# Replacements in a helical minibinder against a Pyramidobacter SUI1 domain

An arginine flanked by acidic side chains marked the binding site on the target, a SUI1 domain-containing protein from Pyramidobacter. Around it lay a strand surface of mixed charge, a phenylalanine and several loops. A 72-residue minibinder faced this site with two helices.

Target sequence: MGLSREPARLSAKEPSRADAEPARDHALETAPLRLFLERKGRSGKNVTRLAGLPSGERSSRLVKELKQNLGCGAAIEEEDVFFQGDQRARLSKLLKDLGARNVKIV

Starting binder sequence: HLSEKEEKEIIKNYLKKILKIFRIGAKILREIYYSLVNIAPGAKKIIEIIFKQIEIYYRIQTILRNLINDLD

Backbone model:
């Protein structure tokens, strides 16, 4: 876990080159990311749908980072990721901090 | 002669098929979007139109998932 840093400002601290960091920023920067609130189950509990992620291994690593920062469960279904609860505001800020330019809460 | 449960299941299955169509359509629109951004980034009006269509398809997918959930 060794992260005492504030991940909300990740764009300001990229001091060393990891294999994935520069490549991630370009694909994420142009991705048409949309955040939706959906219902799940008979109780109608809230889930947050993140749509528009590019496919592939880079998005899988991004999802792991998002889960760690949010501290909630998430499931990947094709190009969608479903997070427990209403995470729209937190995800919007976190995605923009990671370099996304086309993020919208719908 | 169908029961209420049988009717709901049939409707759910049709909604799932419709949902799949919009998921496939959004994938195609995304491929077009990324191609235009890479090849012709100056075509901003066309890129914006494709971007808005992707968003509409995503919205329809959420509506369909909520309808499917409400039939359970």
């Amino acid at each position: 876990m060794g992260l005492s840093r504030e991940p909300a400002r990740l764009s300001a601290k990229e001091p060393s080159r990891a294999d994935a960091e520069p490549a991630r920023d370009h694909a994420l920067e142009t991705a048409p990311l949309r955040l939706f609130l959906e219902r799940k189950g008979r109780s109608g509990k809230n889930v947050t749908r993140l749509a528009g992620l590019p496919s592939g291994e880079r998005s899988s690593r991004l999802v792991k980072e998002l889960k760690q920062n949010l501290g909630c469960g998430a499931a990947i279904e094709e190009e969608d990721v479903f997070f427990q609860g209403d995470q729209r505001a937190r995800l919007s800020k976190l995605l923009k901090d990671l370099g996304a330019r086309n993020v919208k809460i719908v | 002669h169908l029961s209420e449960k049988e009717e709901k299941e049939i409707i759910k299955n049709y909604l799932k098929k419709i949902l799949k169509i919009f998921r496939i359509g959004a994938k195609i629109l995304r491929e077009i979007y990324y191609s235009l951004v890479n090849i012709a980034p100056g075509a901003k009006k066309i890129i914006e139109i494709i971007f808005k269509q992707i968003e509409i398809y995503y919205r329809i997918q959420t509506i369909l998932r909520n309808l499917i959930n409400d039939l359970d």

All structures and outcomes here came from computational prediction, and none was measured in a laboratory. In each round, a script made replacements in the template, meaning the best design so far, and the variant was compared with it.

At the start, the binder's first helix lay along the target's T30–P32 stretch and the loops holding G52 and E78. The second helix crossed target R34, F36, E38 and the arginine, R49.

## Round 1: Y58→K

Y58→K caused a large predicted loss. The binder's tyrosine, in the second helix, had rested against target R34, F36, A51 and G52. Lysine formed salt bridges with target E79 and D80, but left R34, F36 and G52 and brought positive charge near R49. The new ion pairs apparently could not substitute for a broad aromatic face.

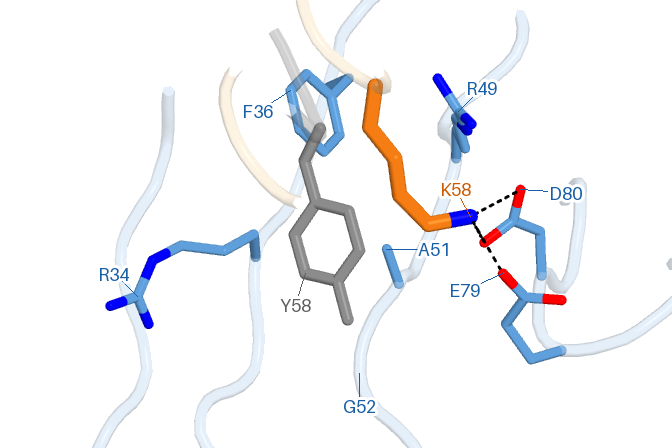
Y58→K with target R34, F36, R49, E79 and D80; the old side chain is gray, the new one orange and target residues blue. Here and below, any dashes link polar atoms that lie close in one sampled model; only those that persist from model to model count as bonds in the text.

## Round 2: V37→Y + T62→K

With V37→Y + T62→K, predicted affinity decreased sharply. Binder Y37 improved on valine's marginal contact with target T30. Binder K62 reached the backbone of target L37 but lacked threonine's hydrogen bonds to E38 and R49. Losing those bonds may have outweighed the added packing, although neither replacement was tested alone.

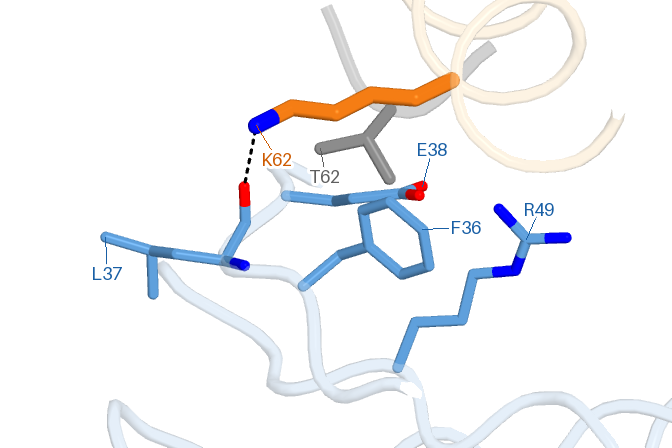
T62→K beside target F36, L37, E38 and R49.

## Round 3: Y58→H + D70→L

The predicted effect of Y58→H + D70→L was strongly negative. Histidine stayed against target F36 and A51 and hydrogen-bonded to R49, but its smaller ring missed R34 and G52. Leucine gave up the aspartate's salt bridge with target R39. Either change could have contributed.

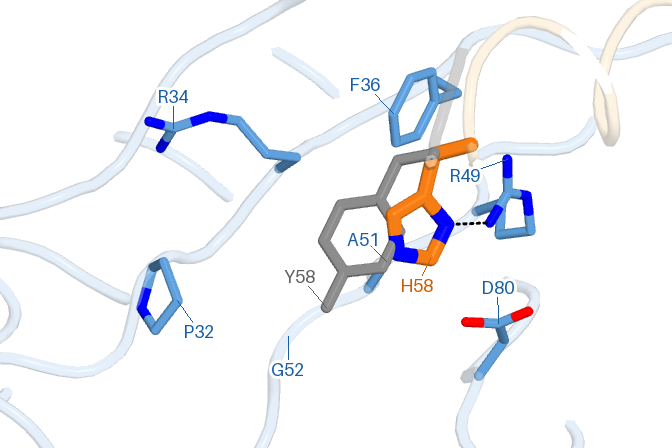
Y58→H among target R34, F36, R49, A51 and G52.

## Round 4: D70→E

D70→E decreased predicted affinity. Near the end of the second helix, the binder's aspartate had paired with target R39, whereas glutamate found no lasting partner. Binder N66 also lost its packing against R39. Because the charge was unchanged, side-chain length and placement probably mattered.

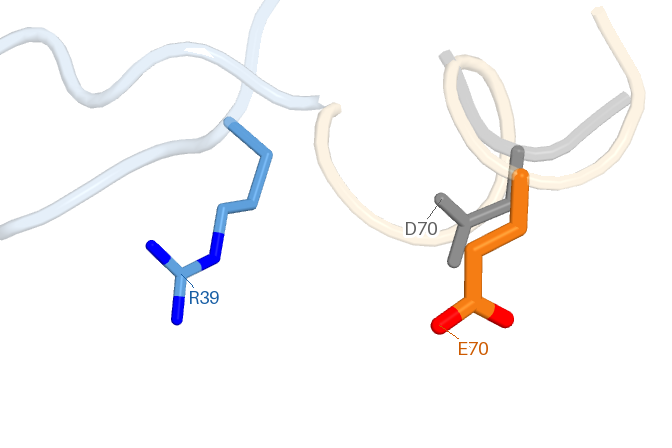
D70→E near target R39.

## Round 5: R30→G

R30→G left predicted affinity essentially unchanged. The arginine, in the binder's first helix, had touched target G52 and hydrogen-bonded to the L53 backbone. Glycine did neither, suggesting that these loop contacts added little in this template. The starting design was retained.

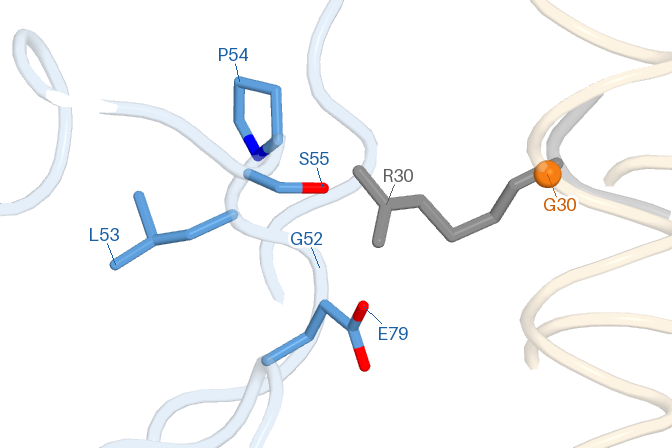
R30→G facing target G52, L53 and E79.

## Round 6: Y34→F + E55→D

A large predicted loss followed Y34→F + E55→D. Phenylalanine extended the binder's contact from target A31 to A27, P32 and P54. The shorter acid at binder position 55 kept its salt bridge with target R34, but lost the packing there and the bridge to K104. Reduced reach was a plausible cause, though the tyrosine hydroxyl disappeared too.

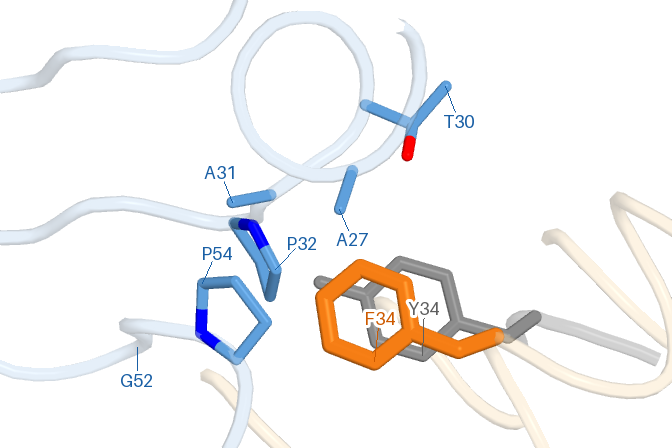
Y34→F with target A27, A31, P32 and P54.

## Round 7: Q61→E + T62→S

Q61→E + T62→S increased predicted affinity. At binder position 61, a hydrogen bond to target R49 became a salt bridge, despite the nearby negative charge of target D80. Serine preserved threonine's contact with target F36 and its hydrogen bonds to E38 and R49, while binder N66 gained contact with E38. The new charge pair offered a likely explanation, but was not isolated. Both replacements entered the template.

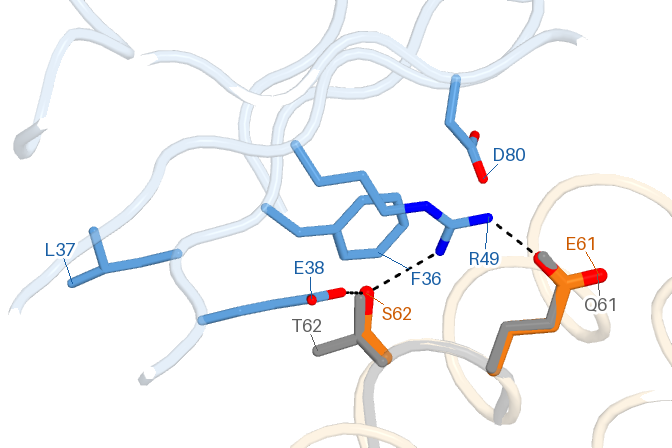
Q61→E + T62→S with target F36, E38, R49 and D80.

## Round 8: N66→W

For N66→W, the predicted effect was strongly negative. Asparagine had lain against target E38 and R39 and hydrogen-bonded to the R39 backbone; tryptophan kept only the packing against R39. Binder E61 and R65 also lost packing against target R49, so the bulky ring may have disturbed neighboring turns of the helix.

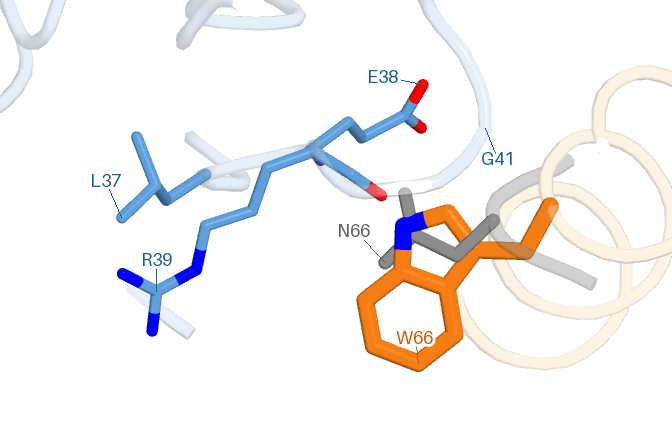
N66→W beside target L37, E38, R39 and G41.

## Round 9: E61→L + D70→S

Predicted affinity fell steeply with E61→L + D70→S. These replacements removed the binder acids that had paired with target R49 and R39. The variant could not be placed reliably on the target, so its contacts were unknown and any explanation based on lost charge remained tentative.

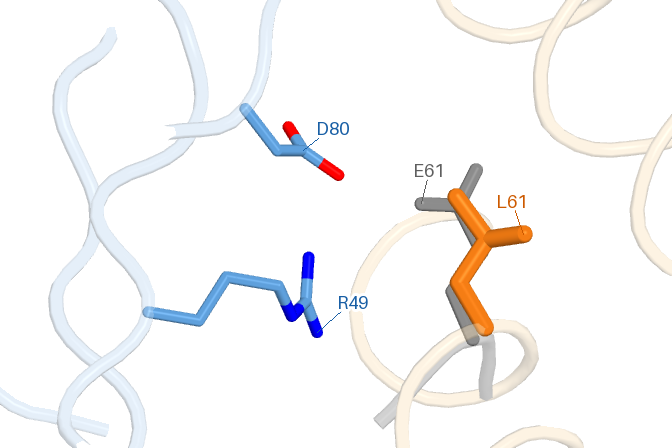
E61→L with target R49 and D80.

## Round 10: F51→D

F51→D gave a predicted gain. The phenylalanine, in the binder's second helix, had leaned on target P32, R34 and N102. Aspartate instead formed a salt bridge with R34 and a hydrogen bond with N102, suggesting that this largely polar patch suited an acid better than a hydrophobic ring. Binder Y34 also gained contacts with target P32 and the G52 backbone. D51 was carried forward.

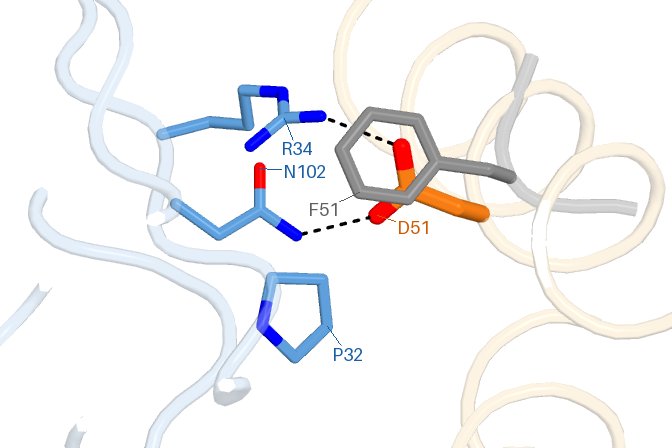
F51→D with target P32, R34 and N102.

## Round 11: K8→R + R59→E

K8→R + R59→E was about neutral for predicted affinity. Binder position 8 had no persistent target contact with either side chain. At position 59, glutamate settled against target F36 and V106, which arginine had only grazed. These nonpolar neighbors offered no charge partner, perhaps explaining why a charge reversal was tolerated. The template stayed the same.

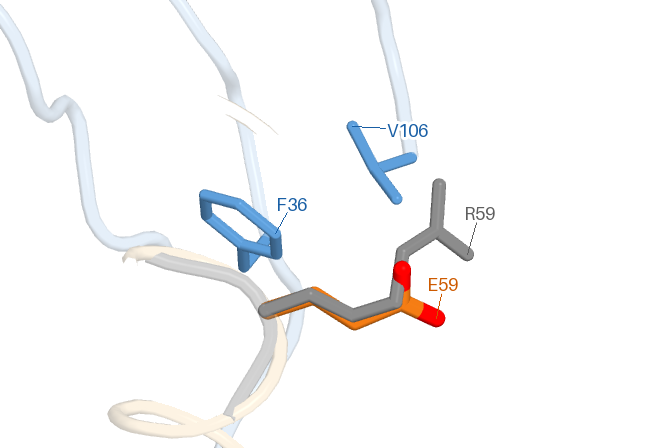
R59→E beside target F36 and V106.

## Round 12: K27→Y + S62→A

K27→Y + S62→A produced a large predicted loss. Binder position 27 only skimmed the target near E79, both before and after. Alanine, lacking a hydroxyl, lost serine's hydrogen bonds to target E38 and R49, and binder R65 and N66 lost packing against E38. The contacts pointed toward position 62, without excluding a cost from the tyrosine.

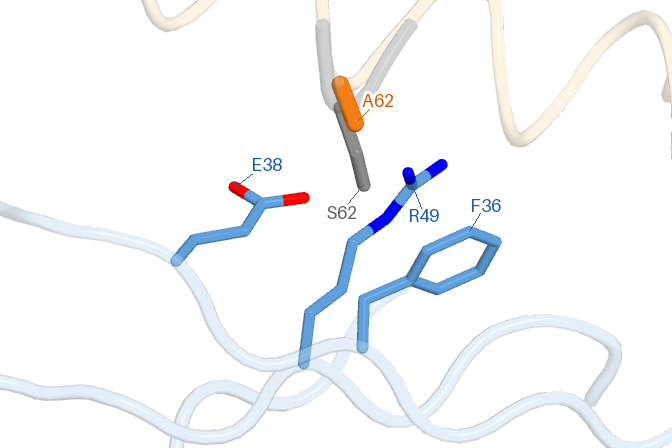
S62→A with target F36, E38 and R49.

## Round 13: K8→R + R30→K

Predicted affinity increased with K8→R + R30→K. Binder position 8 again made no lasting contact. Lysine kept the contact with target G52 and the salt bridge with E79 that arginine made in this template, and added a hydrogen bond to the L53 backbone. Since glycine had earlier been tolerated here, that bond was an uncertain explanation for the gain. Both replacements joined the template.

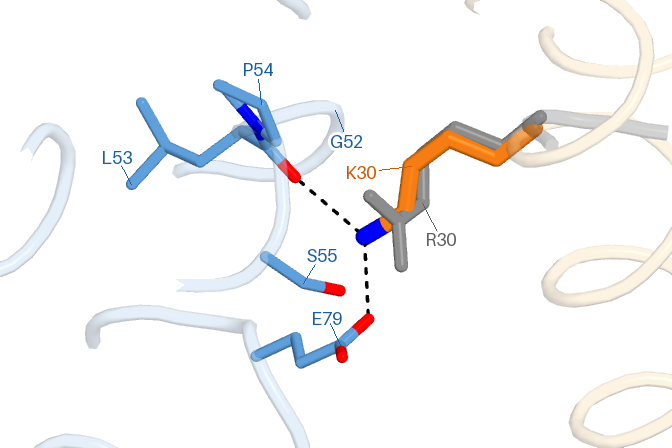
R30→K with target G52, L53 and E79.

## Round 14: Y33→V

Y33→V sharply decreased predicted affinity. From the binder's first helix, tyrosine had covered target T30 and P32 and hydrogen-bonded to N102 and the T30 backbone. Valine held none of these contacts, and the salt bridge from binder D51 to target R34 vanished as well. The tyrosine's reach and hydroxyl probably helped secure this end of the interface.

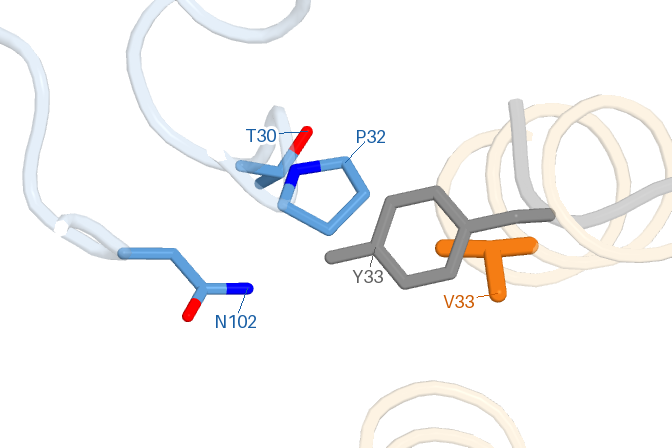
Y33→V with target T30, P32 and N102.

## Round 15: E61→W + R65→H

The pair E61→W + R65→H had a strongly negative predicted effect. Tryptophan lay against target F36 and R49 but could not keep glutamate's salt bridge to R49. Histidine touched target E38 without arginine's bridges to E38 and D80. More distant bridges, from binder R23 to target D80 and from binder E55 to target R34, also broke, suggesting a wider shift in the fit.

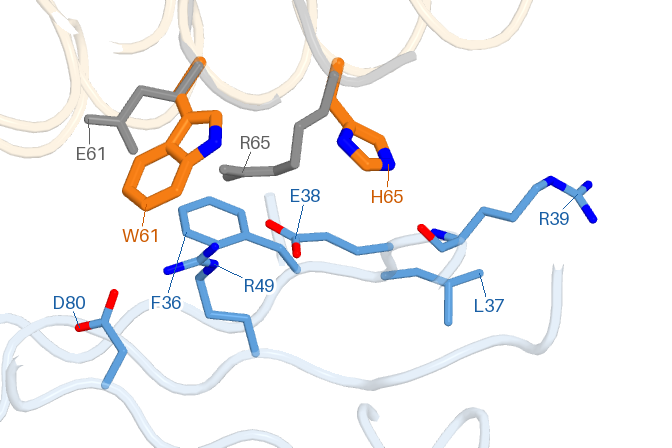
E61→W + R65→H with target F36, E38, R49 and D80, the old binder superimposed on the new pose.

## Round 16: R59→K + R65→H

R59→K + R65→H brought no clear predicted gain or loss. Lysine preserved the contacts with target F36 and V106. Histidine again lacked the salt bridges, but hydrogen-bonded to target E38 and stayed against R49. Its tolerance here made E61→W the likelier source of the preceding round's loss, although the accompanying replacements differed. Neither change was kept.

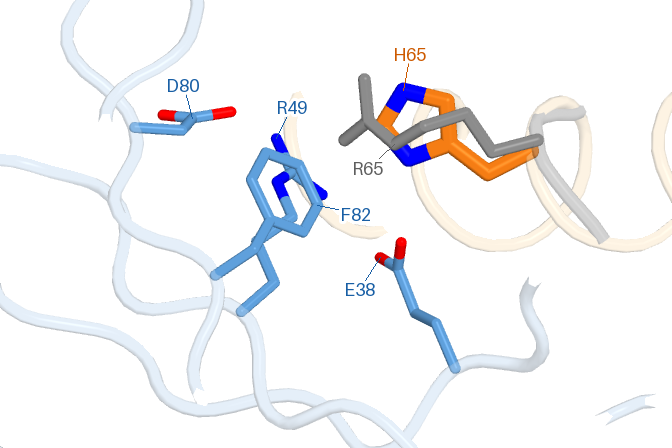
R65→H with target E38, R49, D80 and F82.

## Round 17: Y34→N + E61→A

With Y34→N + E61→A came a large predicted loss. The binder's tyrosine had spanned target A31, P32, L53 and P54 and hydrogen-bonded to the G52 backbone, whereas asparagine had no stable contact. Alanine lost the salt bridge to target R49 and only brushed that residue. Both regions lost interactions, and their shares could not be separated.

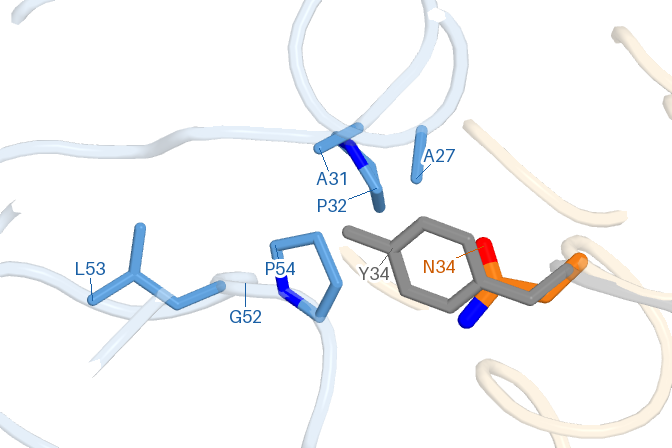
Y34→N with target A31, P32, G52, L53 and P54.

## Round 18: Y58→S + R65→Y

Y58→S + R65→Y greatly decreased predicted affinity. Serine kept contact with target F36 and the main-chain hydrogen bond to R49, but gave up packing against R34, R49, A51 and G52. Binder Y65 touched target E38 without forming salt bridges, and binder R23 lost its bridges to target E78 and D80. The result fitted the earlier losses at position 58, though Y65 may have contributed.

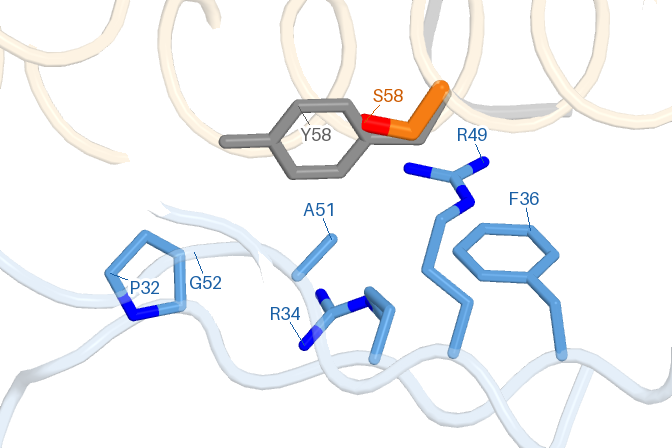
Y58→S among target R34, F36, R49, A51 and G52.

## The final design

The best design was the template from round 13, carrying K8→R + R30→K + F51→D + Q61→E + T62→S. It showed a large predicted gain over the start, and its interface was modelled with confidence.

Final binder sequence: HLSEKEEREIIKNYLKKILKIFRIGAKILKEIYYSLVNIAPGAKKIIEIIDKQIEIYYRIESILRNLINDLD

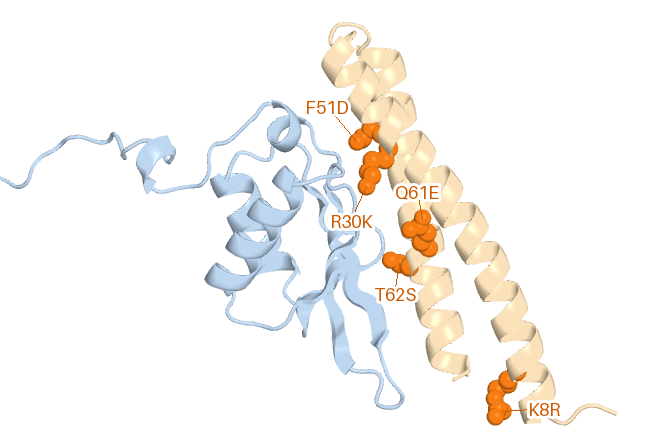
The final complex, with the target pale blue, the binder pale orange and side chains that differ from the start shown as orange spheres.

## What the predictions favored

The predictions favored tyrosines at binder positions 58, across target R34, F36, A51 and G52, and 33, over target T30 and P32. Single replacements supported both. Binder Y34 bridged the target's P32 and P54 loops, but was changed only in pairs.

Around these rings, the favored designs placed acids against the target's basic residues: D51 and E55 at R34, E61 at R49 and D70 at R39. Evidence was direct for D51 and D70, and came from paired replacements for E55 and E61. Compact polar side chains suited the strand, with binder S62 bonding to target E38 and R49, and binder N66 to the R39 backbone. Binder positions 30, 59 and 65 appeared more tolerant, with lysine at 30 in the best design.

The predictions argued against exchanging the tyrosines for smaller or nonaromatic residues, adding bulk at 66, removing the hydroxyl at 62 or the acid at 61, and assuming that aspartate and glutamate were interchangeable.